Client: The target is a deazaflavin-dependent nitroreductase from Mycobacteriales, possibly just one domain of it: MLAWGSMDQESVDIPEHLRYRDGQYVFERFAGTAATTASLRTRQRFTRFLRAIHRPWFAVRMPDGVAELTTVTRKSGQPRSTLVRAYRDGQRACLMSIAGEHALWLKNIRADPHITLRFRGTTLSGAARDPRDDEERRAIADAFCQTHPFDYMENMFHRRGLPNRQKIVELHKAWLDGGTALILEAD

My starting design is a 68-residue minibinder: DSEEELLTLFLILMYLFAYLAYKNGGDNPEYTEEMKKFFESFIELFKKEGNDELAELVEEFKDFLFDQ

Predicted complex (target, then binder):
């Protein structure tokens, strides 16, 4: 009977320290500051094994909230793929750039809006566009504020303290406010 | 190698704890203490392997997650 989850995402404010502009996101990552004591070699080892765990996992079973985006590069015309945060609802999807218009894949979309999003079990293709009105913006926020297991793991690297639904919603709202979201209508 | 295997196991178990947080909708004092003990155990394991820098990185991550 009741809607998804117990927390209404519209009641969650964005903490001021998470707000950013022009895609210039700064977060509370433990290893993202210049102040970490770990050597460059140790940080590179950490990054390498993160890839070793996640790369084959995502190739076989894409987590909820992630998709493989394929764009046409604006300079060469060649396809280029990257992982992005994205959610599907039937023949529509939304995707988001934390870096806003600075993301190379979003610049590719601005030049040629035809993209492919590969989700777990389903692939959608079509033209990406900006949301048309506040109804569509609200639908995007609702989608990105549904919390899934991957969001908890991701949150541990972005925000201090143990993850919870409120911290994840705060972060995703901050990303939508400071970044850029697009809608895909499948062909 | 054994270092990469320990790091892989550490991350898999962190994913398990993230999943438990998902199931419980947020912080839970009962599993918080188990996570702390878990981090402490891996810090000791990396020190025993002679990798003090990696032990320090894990300790920094522990502080990031559990310090107020």
């Amino acid at each position: 009977m009741l809607a998804w989850g117990s927390m209404d995402q519209e009641s969650v404010d964005i903490p001021e320290h998470l707000r950013y502009r022009d895609g210039q996101y700064v977060f509370e990552r433990f290893a993202g500051t210049a102040a970490t004591t770990a050597s460059l070699r140790t940080r590179q080892r950490f990054t390498r094994f993160l890839r070793a765990i996640h790369r084959p996992w995502f190739a076989v079973r894409m987590p909820d909230g992630v998709a493989e985006l394929t764009t046409v590069t604006r300079k060469s015309g060649q396809p280029r793929s990257t992982l992005v945060r994205a959610y599907r609802d039937g023949q529509r999807a939304c995707l988001m750039s934390i870096a806003g218009e600075h993301a190379l894949w979003l610049k590719n979309i601005r030049a040629d809006p035809h993209i492919t999003l590969r989700f777990r079990g389903t692939t959608l293709s079509g033209a990406a566009r900006d949301p048309r009105d506040d109804e569509e913006r609200r639908a995007i926020a609702d989608a990105f504020c549904q919390t899934h297991p991957f969001d908890y793991m991701e949150n541990m690297f972005h925000r201090r303290g143990l993850p919870n639904r409120q911290k994840i919603v705060e972060l995703h709202k901050a990303w939508l406010d400071g970044g850029t979201a697009l809608i895909l209508e499948a062909d | 190698d054994s270092e990469e295997e320990l790091l892989t196991l550490f991350l898999i178990l962190m994913y398990l704890f993230a999943y438990l947080a998902y199931k419980n909708g947020g912080d839970n004092p009962e599993y918080t203490e188990e996570m702390k003990k878990f981090f402490e155990s891996f810090i000791e394991l990396f020190k025993k392997e002679g990798n003090d820098e990696l032990a320090e990185l894990v300790e920094e991550f522990k502080d990031f997650l559990f310090d107020q």

Where does it sit?

Consultant: Its first and third helices cover a largely helical site that includes the target's Phe49, Ile53, Tyr152 and Met156, bordered by arginines and a loop carrying Leu162. All structures and binding effects here are computed, not measured.

Client: With the starting design as the incumbent, does changing Thr32 to Ile and Leu65 to Ile do anything to binding?

Consultant: Yes, it greatly weakens predicted binding. Thr32, in helix 2, grazes target Leu162, and Leu65, in helix 3, rests on target Met156. Isoleucine branches near the backbone and suits helices less than leucine, but without a reliable pose neither change can be blamed.

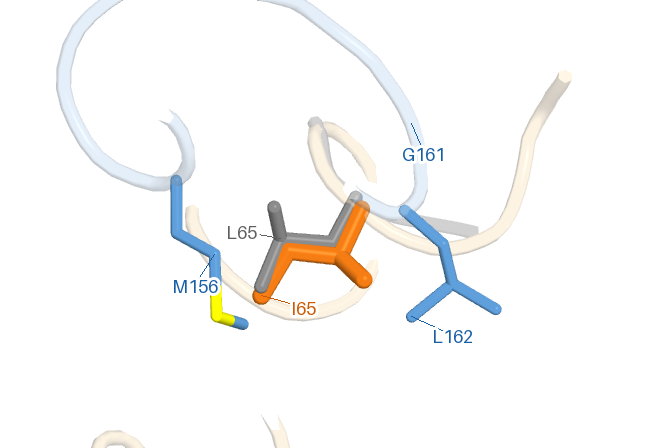
Leu65 to Ile beside target Met156 and Leu162, with the old side chain gray, the new orange and the target blue. The close-ups each come from a single predicted structure, whose polar contacts are dashed; the text follows the consensus of the predictions, so the two can differ.

Client: Can a design with Glu3 to Gln, Tyr22 to Ile and Leu57 to Ile out-bind the incumbent?

Consultant: No, it is predicted to fall far short, with no dependable placement. In helix 1, Glu3 gives up the charge that pairs with target Arg45, and Tyr22 the ring lying against target His148, Pro149 and Tyr152. Helix 3's Leu57, by target Phe46, also changes shape.

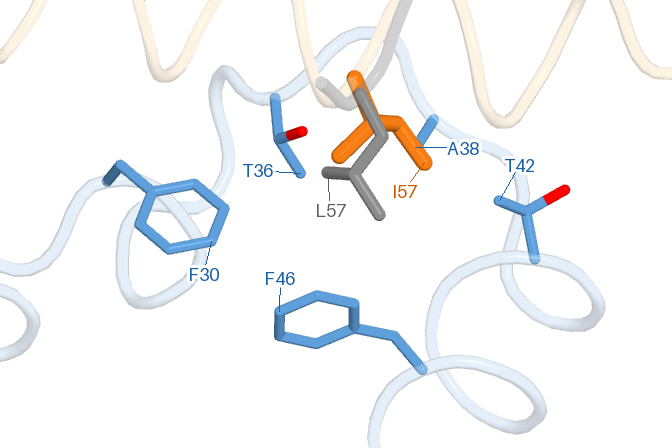
Leu57 to Ile, laid onto the earlier pose, near target Phe30, Thr42 and Phe46.

Client: Explain what Tyr19 to Ile and Gly25 to Asp do to binding.

Consultant: They enhance predicted binding, making this the incumbent. Position 19, in helix 1, loosens its contact with target Pro149. In the following loop, Gly25 only brushes target Tyr152, whereas Asp25 hydrogen-bonds to the backbone of target Arg165. That bond plausibly helps, though the changes aren't separated.

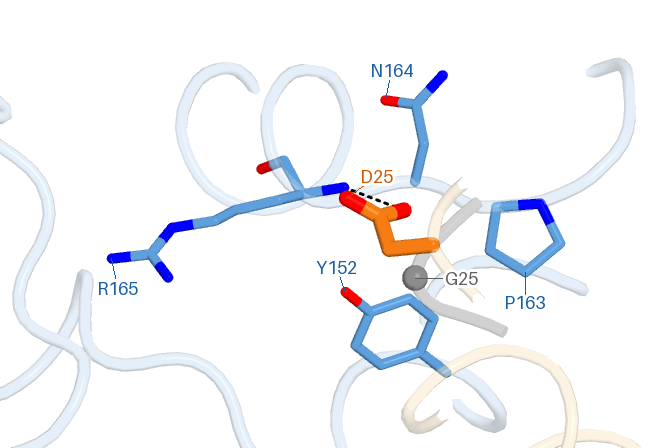
Gly25 to Asp near target Tyr152, Asn164 and Arg165.

Client: Do Thr32 to Ala, Glu60 to Tyr and Leu65 to Ala affect binding at all?

Consultant: Yes, predicted binding drops sharply, and the pose becomes uncertain. Alanine offers less surface where Thr32 meets target Leu162 and Leu65 meets target Met156. Tyr60, in helix 3, also removes an acid near target Arg29.

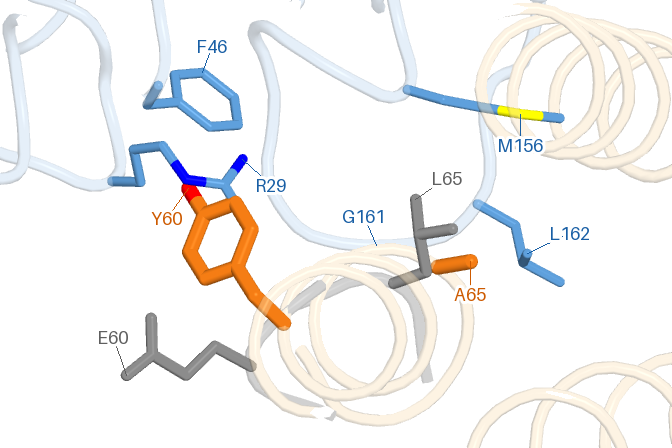
Leu65 to Ala and Glu60 to Tyr, laid onto the earlier pose, near target Arg29, Met156 and Leu162.

Client: Can Glu3 to Trp, Phe17 to Asn and Leu65 to Gln beat the incumbent?

Consultant: No, they fall far behind in prediction, with no trustworthy pose. Glu3 only skims target Arg45. Helix 1's Phe17 lightly touches target Met156, which Leu65 leans on, so polar amides at both positions may suit that greasy spot poorly.

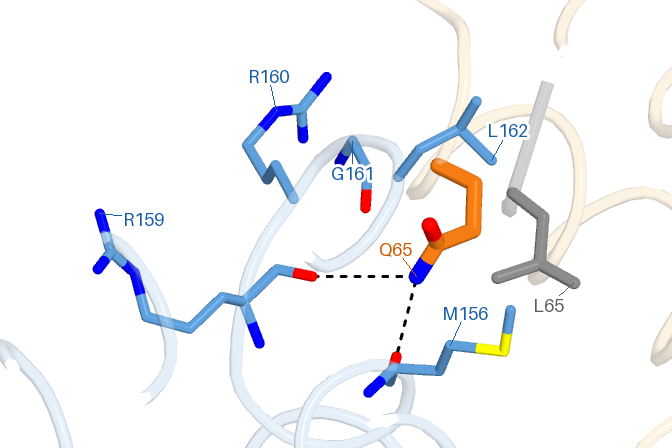
Leu65 to Gln near target Met156, Gly161 and Leu162.

Client: What do Leu7 to Ile, Tyr22 to Leu and Phe61 to Trp do?

Consultant: They severely impair predicted binding and leave the placement unresolved. Helix 1's Leu7 rests on target Phe49, and helix 3's Phe61 on target Met156 and Phe157. Tryptophan may crowd that patch, but position 22 loses its ring too.

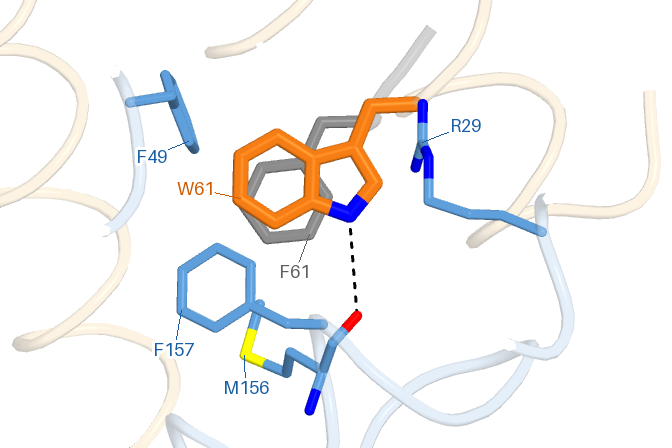
Phe61 to Trp among target Phe49, Met156 and Phe157.

Client: Do Leu11 to Phe and Leu65 to Pro make any difference?

Consultant: Yes, predicted binding is much weaker, with no convincing pose. Phenylalanine adds bulk where helix 1's Leu11 meets target Ile53. Leu65 makes a backbone hydrogen bond with target Leu162, and proline, which lacks an amide hydrogen and bends helices, could disturb it.

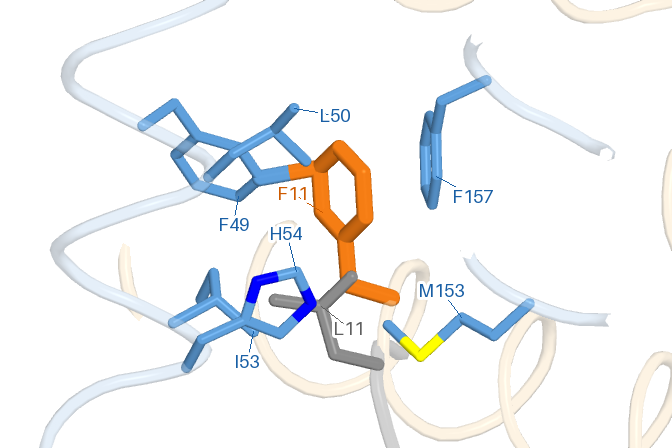
Leu11 to Phe near target Phe49, Ile53 and Phe157.

Client: Can Ile12 to Met, Phe17 to Val and Phe66 to Glu out-bind the incumbent?

Consultant: No, they are predicted to fall far short. Position 12, in helix 1, stays off the target, and Val17 actually settles against target Met156. But helix 3's Glu66 loses phenylalanine's contact with target Leu162, as do Thr32 and the backbone of Leu65. Releasing that loop may be the cost.

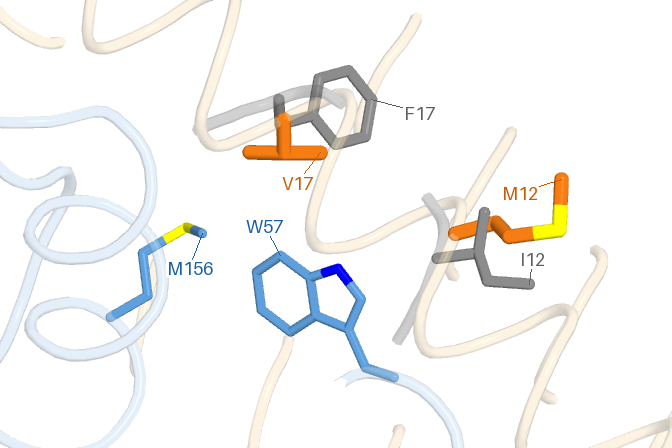
Phe17 to Val and Ile12 to Met, with target Trp57 and Met156.

Client: Explain the effect of Leu11 to Ala, Leu57 to Glu and Leu65 to Ile.

Consultant: They enhance predicted binding, and all enter the incumbent. Leu57 by now hardly reaches target Arg45, whereas Glu57 forms salt bridges with target Arg29 and Arg45 and lies along target Phe46 and Phe49. Ala11 keeps target Ile53 and adds Pro56, perhaps letting helix 1 sit closer, as binder Phe10 and Tyr15 gain contacts. Ile65 touches target Met156 and Leu162, so its earlier poor showing seems to depend on context.

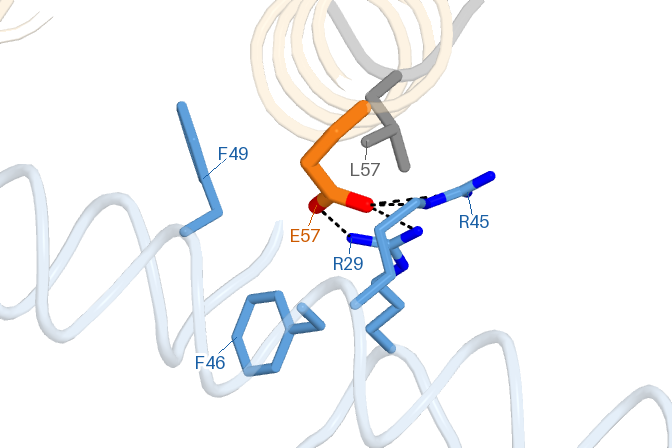
Leu57 to Glu among target Arg29, Arg45, Phe46 and Phe49.

Client: Do Phe10 to Ala and Glu57 to Ala do anything to binding?

Consultant: Yes, they greatly weaken it in prediction. Helix 1's Phe10 covers target Phe49 and Ile53, Glu57 holds the arginines, and neither alanine keeps a lasting contact. Packing and charge pairing vanish together, so their shares are unknown.

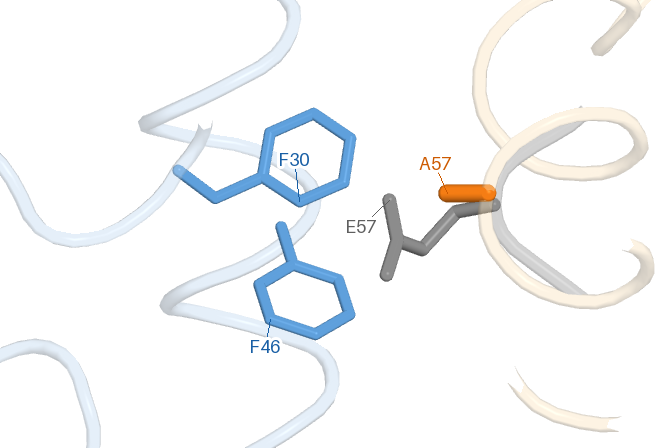
Glu57 to Ala, with the old binder laid onto the new pose, near target Phe30 and Phe46.

Client: Can Phe42 to Tyr, Glu57 to Ile and Ile65 to Leu overtake the incumbent?

Consultant: No, they fall short in prediction. Position 42, in helix 2, stays clear of the target. Ile57 still touches target Arg45 and Phe49 but cannot form salt bridges, which suggests the charge matters. Leu65 also keeps target Met156 while losing Leu162.

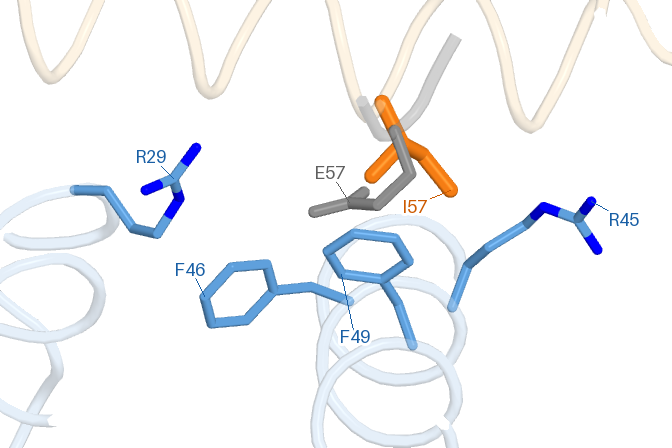
Glu57 to Ile among target Arg29, Arg45, Phe46 and Phe49.

Client: What do Met14 to Leu, Asp25 to Glu and Met35 to Lys do?

Consultant: They badly impair predicted binding, leaving no credible pose. Helix 1's Met14 touches target Met153, and helix 2's Met35 touches target Met156, an awkward neighbor for lysine's charge. Glutamate may also be too long to reproduce Asp25's hydrogen bonds to target Tyr152 and Arg165.

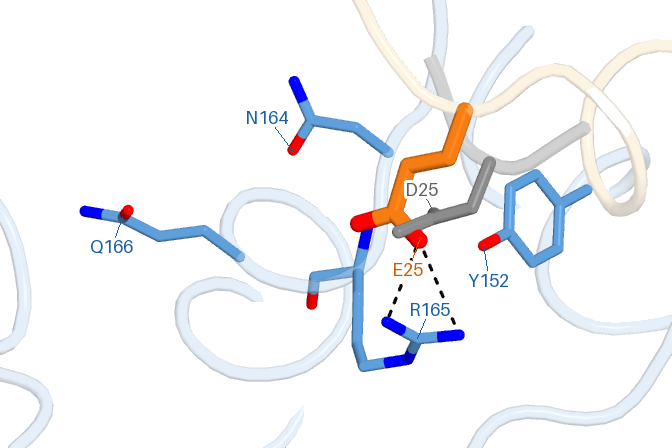
Asp25 to Glu near target Tyr152, Asn164 and Arg165.

Client: Do Glu4 to His, Ala18 to Leu and Gln68 to Asn affect binding?

Consultant: Yes, they weaken predicted binding. In helix 1, His4 loses a faint contact with target Arg55. Leu18 adds target Met156 to Tyr152 and Met153, but binder Ala21 and Met35 lose their respective partners, Tyr152 and Met156, possibly through crowding. At the tail, Asn68 lets go of target Arg160 and Gly161.

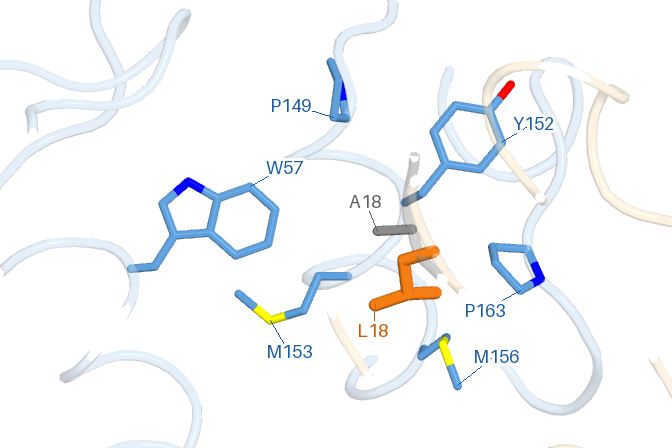
Ala18 to Leu among target Tyr152, Met153 and Met156.

Client: Can Ala11 to Gly, Phe61 to Leu and Gln68 to Asn out-bind the incumbent?

Consultant: Yes, they are predicted to, and all are carried forward. Gly11 eases off target Ile53 and Pro56. Leu61 keeps target Phe49 and Phe157 but leaves Met156, which binder Met14 and Phe17 now meet. Smaller side chains may let their neighbors settle in. Here Asn68 retains glutamine's contacts with target Arg160 and Gly161.

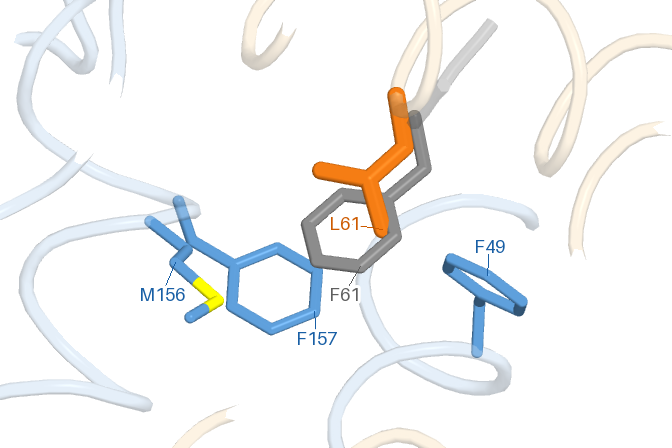
Phe61 to Leu among target Phe49, Met156 and Phe157.

Client: Explain what Tyr22 to His and Leu54 to Phe do.

Consultant: They leave predicted binding about unchanged, so the incumbent stays. Histidine's ring keeps tyrosine's partners and adds a hydrogen bond to the backbone of target Thr147. In helix 3, Phe54 presses on target Phe49, which leucine only grazes. The contacts don't explain why there is no gain.

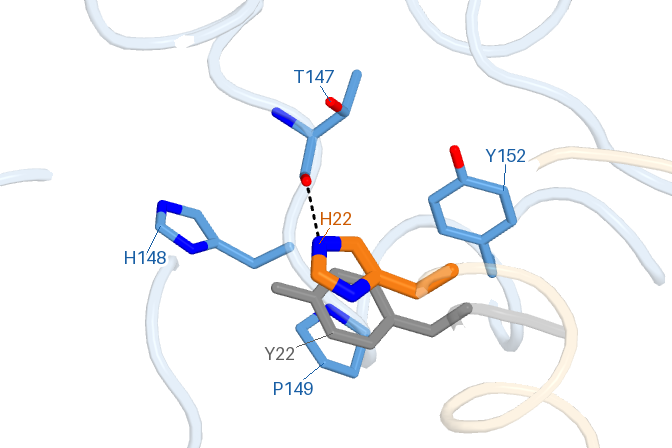
Tyr22 to His near target Thr147, His148, Pro149 and Tyr152.

Client: Do Glu60 to Arg, Leu61 to Met and Phe64 to Leu change anything?

Consultant: Yes, predicted binding weakens. Arg60 replaces a salt bridge to target Arg29 with positive charge near Arg29 and Arg45, which should repel. Met61 loses target Phe49. Helix 3's Phe64 spans target Glu28 and Met156 through Arg160, whereas leucine keeps only Arg160 and the backbone bond to Gly161.

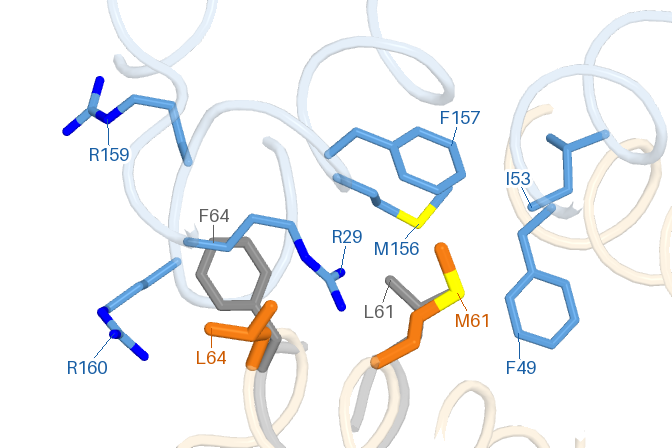
Phe64 to Leu and Leu61 to Met near target Phe49, Phe157 and Arg160.

Client: Can Ala18 to Lys, Glu53 to Asp and Leu54 to Met beat the incumbent?

Consultant: No, they trail far behind in prediction, without a reliable pose. Ala18 nestles among target Trp57, Tyr152 and Met153, probably a poor home for a long, charged lysine. Helix 3's Glu53, against target Arg45, is shortened too, and position 54, near target Phe49, also changes.

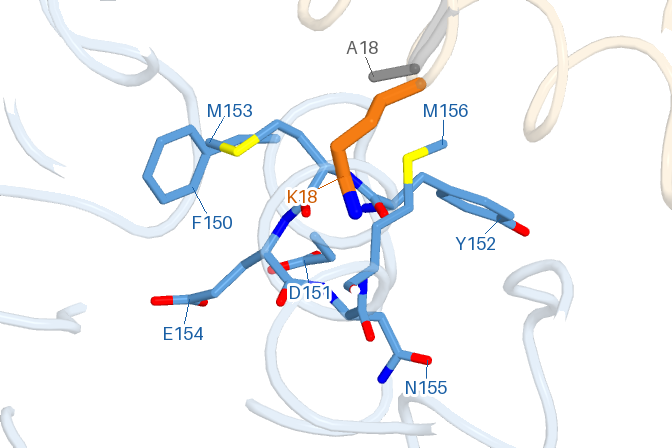
Ala18 to Lys, laid onto the earlier pose, near target Tyr152, Met153 and Met156.

Client: What do Ala21 to Arg, Tyr22 to Phe and Phe66 to Tyr do?

Consultant: They greatly impair predicted binding, and the placement is uncertain. Arginine may not fit where helix 1's Ala21 meets target Tyr152. The other changes remove a hydroxyl by target Pro149 and add one by target Leu162, and cannot be cleared of blame.

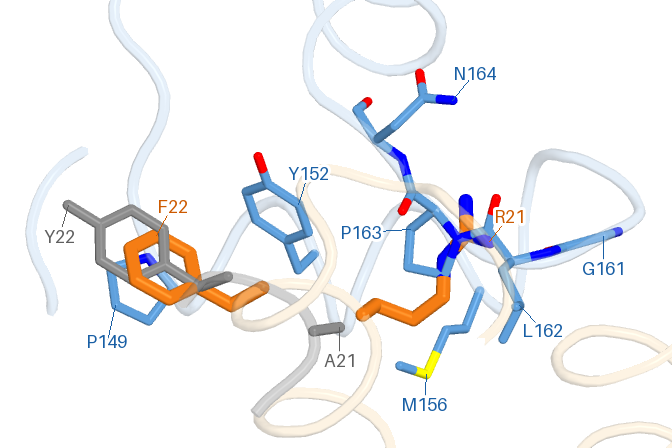
Tyr22 to Phe and Ala21 to Arg, laid onto the earlier pose, near target Pro149, Tyr152 and Leu162.

Client: Which design is best overall?

Consultant: The incumbent, carrying Gly11, Ile19, Asp25, Glu57, Leu61, Ile65 and Asn68. It has a confidently modelled interface and is predicted to bind far better than the start: DSEEELLTLFGILMYLFAILAYKNDGDNPEYTEEMKKFFESFIELFKKEGNDELAEEVEELKDFIFDN

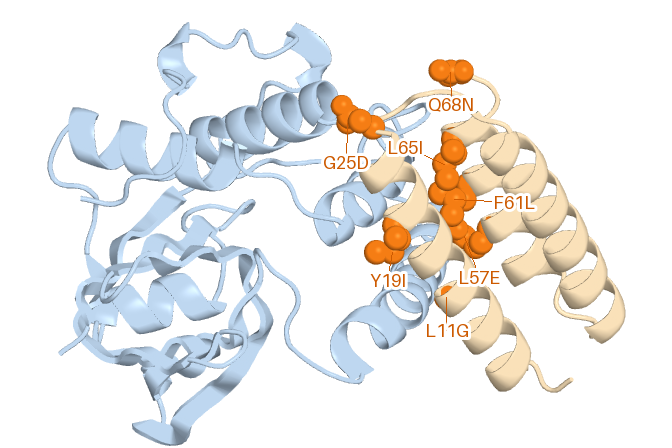
The final complex, with the target pale blue, the binder pale orange and side chains that differ from the start as orange spheres.

Client: So what does this target want from a binder?

Consultant: The predictions favor a hydrophobic center with polar anchors at its edges. Binder Phe10, Met14, Phe17 and Leu61 cover the target's Phe49, Ile53, Met156 and Phe157, while Phe64, Ile65 and Phe66 hold the stretch from Met156 to Leu162. Acids at binder positions 57 and 60 suit target Arg29 and Arg45, and Asp25 hydrogen-bonds to target Tyr152 and the Arg165 backbone. Binder positions 11, 18 and 21 seem best kept small, with a ring such as tyrosine or histidine at 22.

They disfavor positive charge facing the arginines, bulk at those small positions, and polar replacements beside target Met156 or Leu162. Since the changes come in groups, each of these preferences is an inference.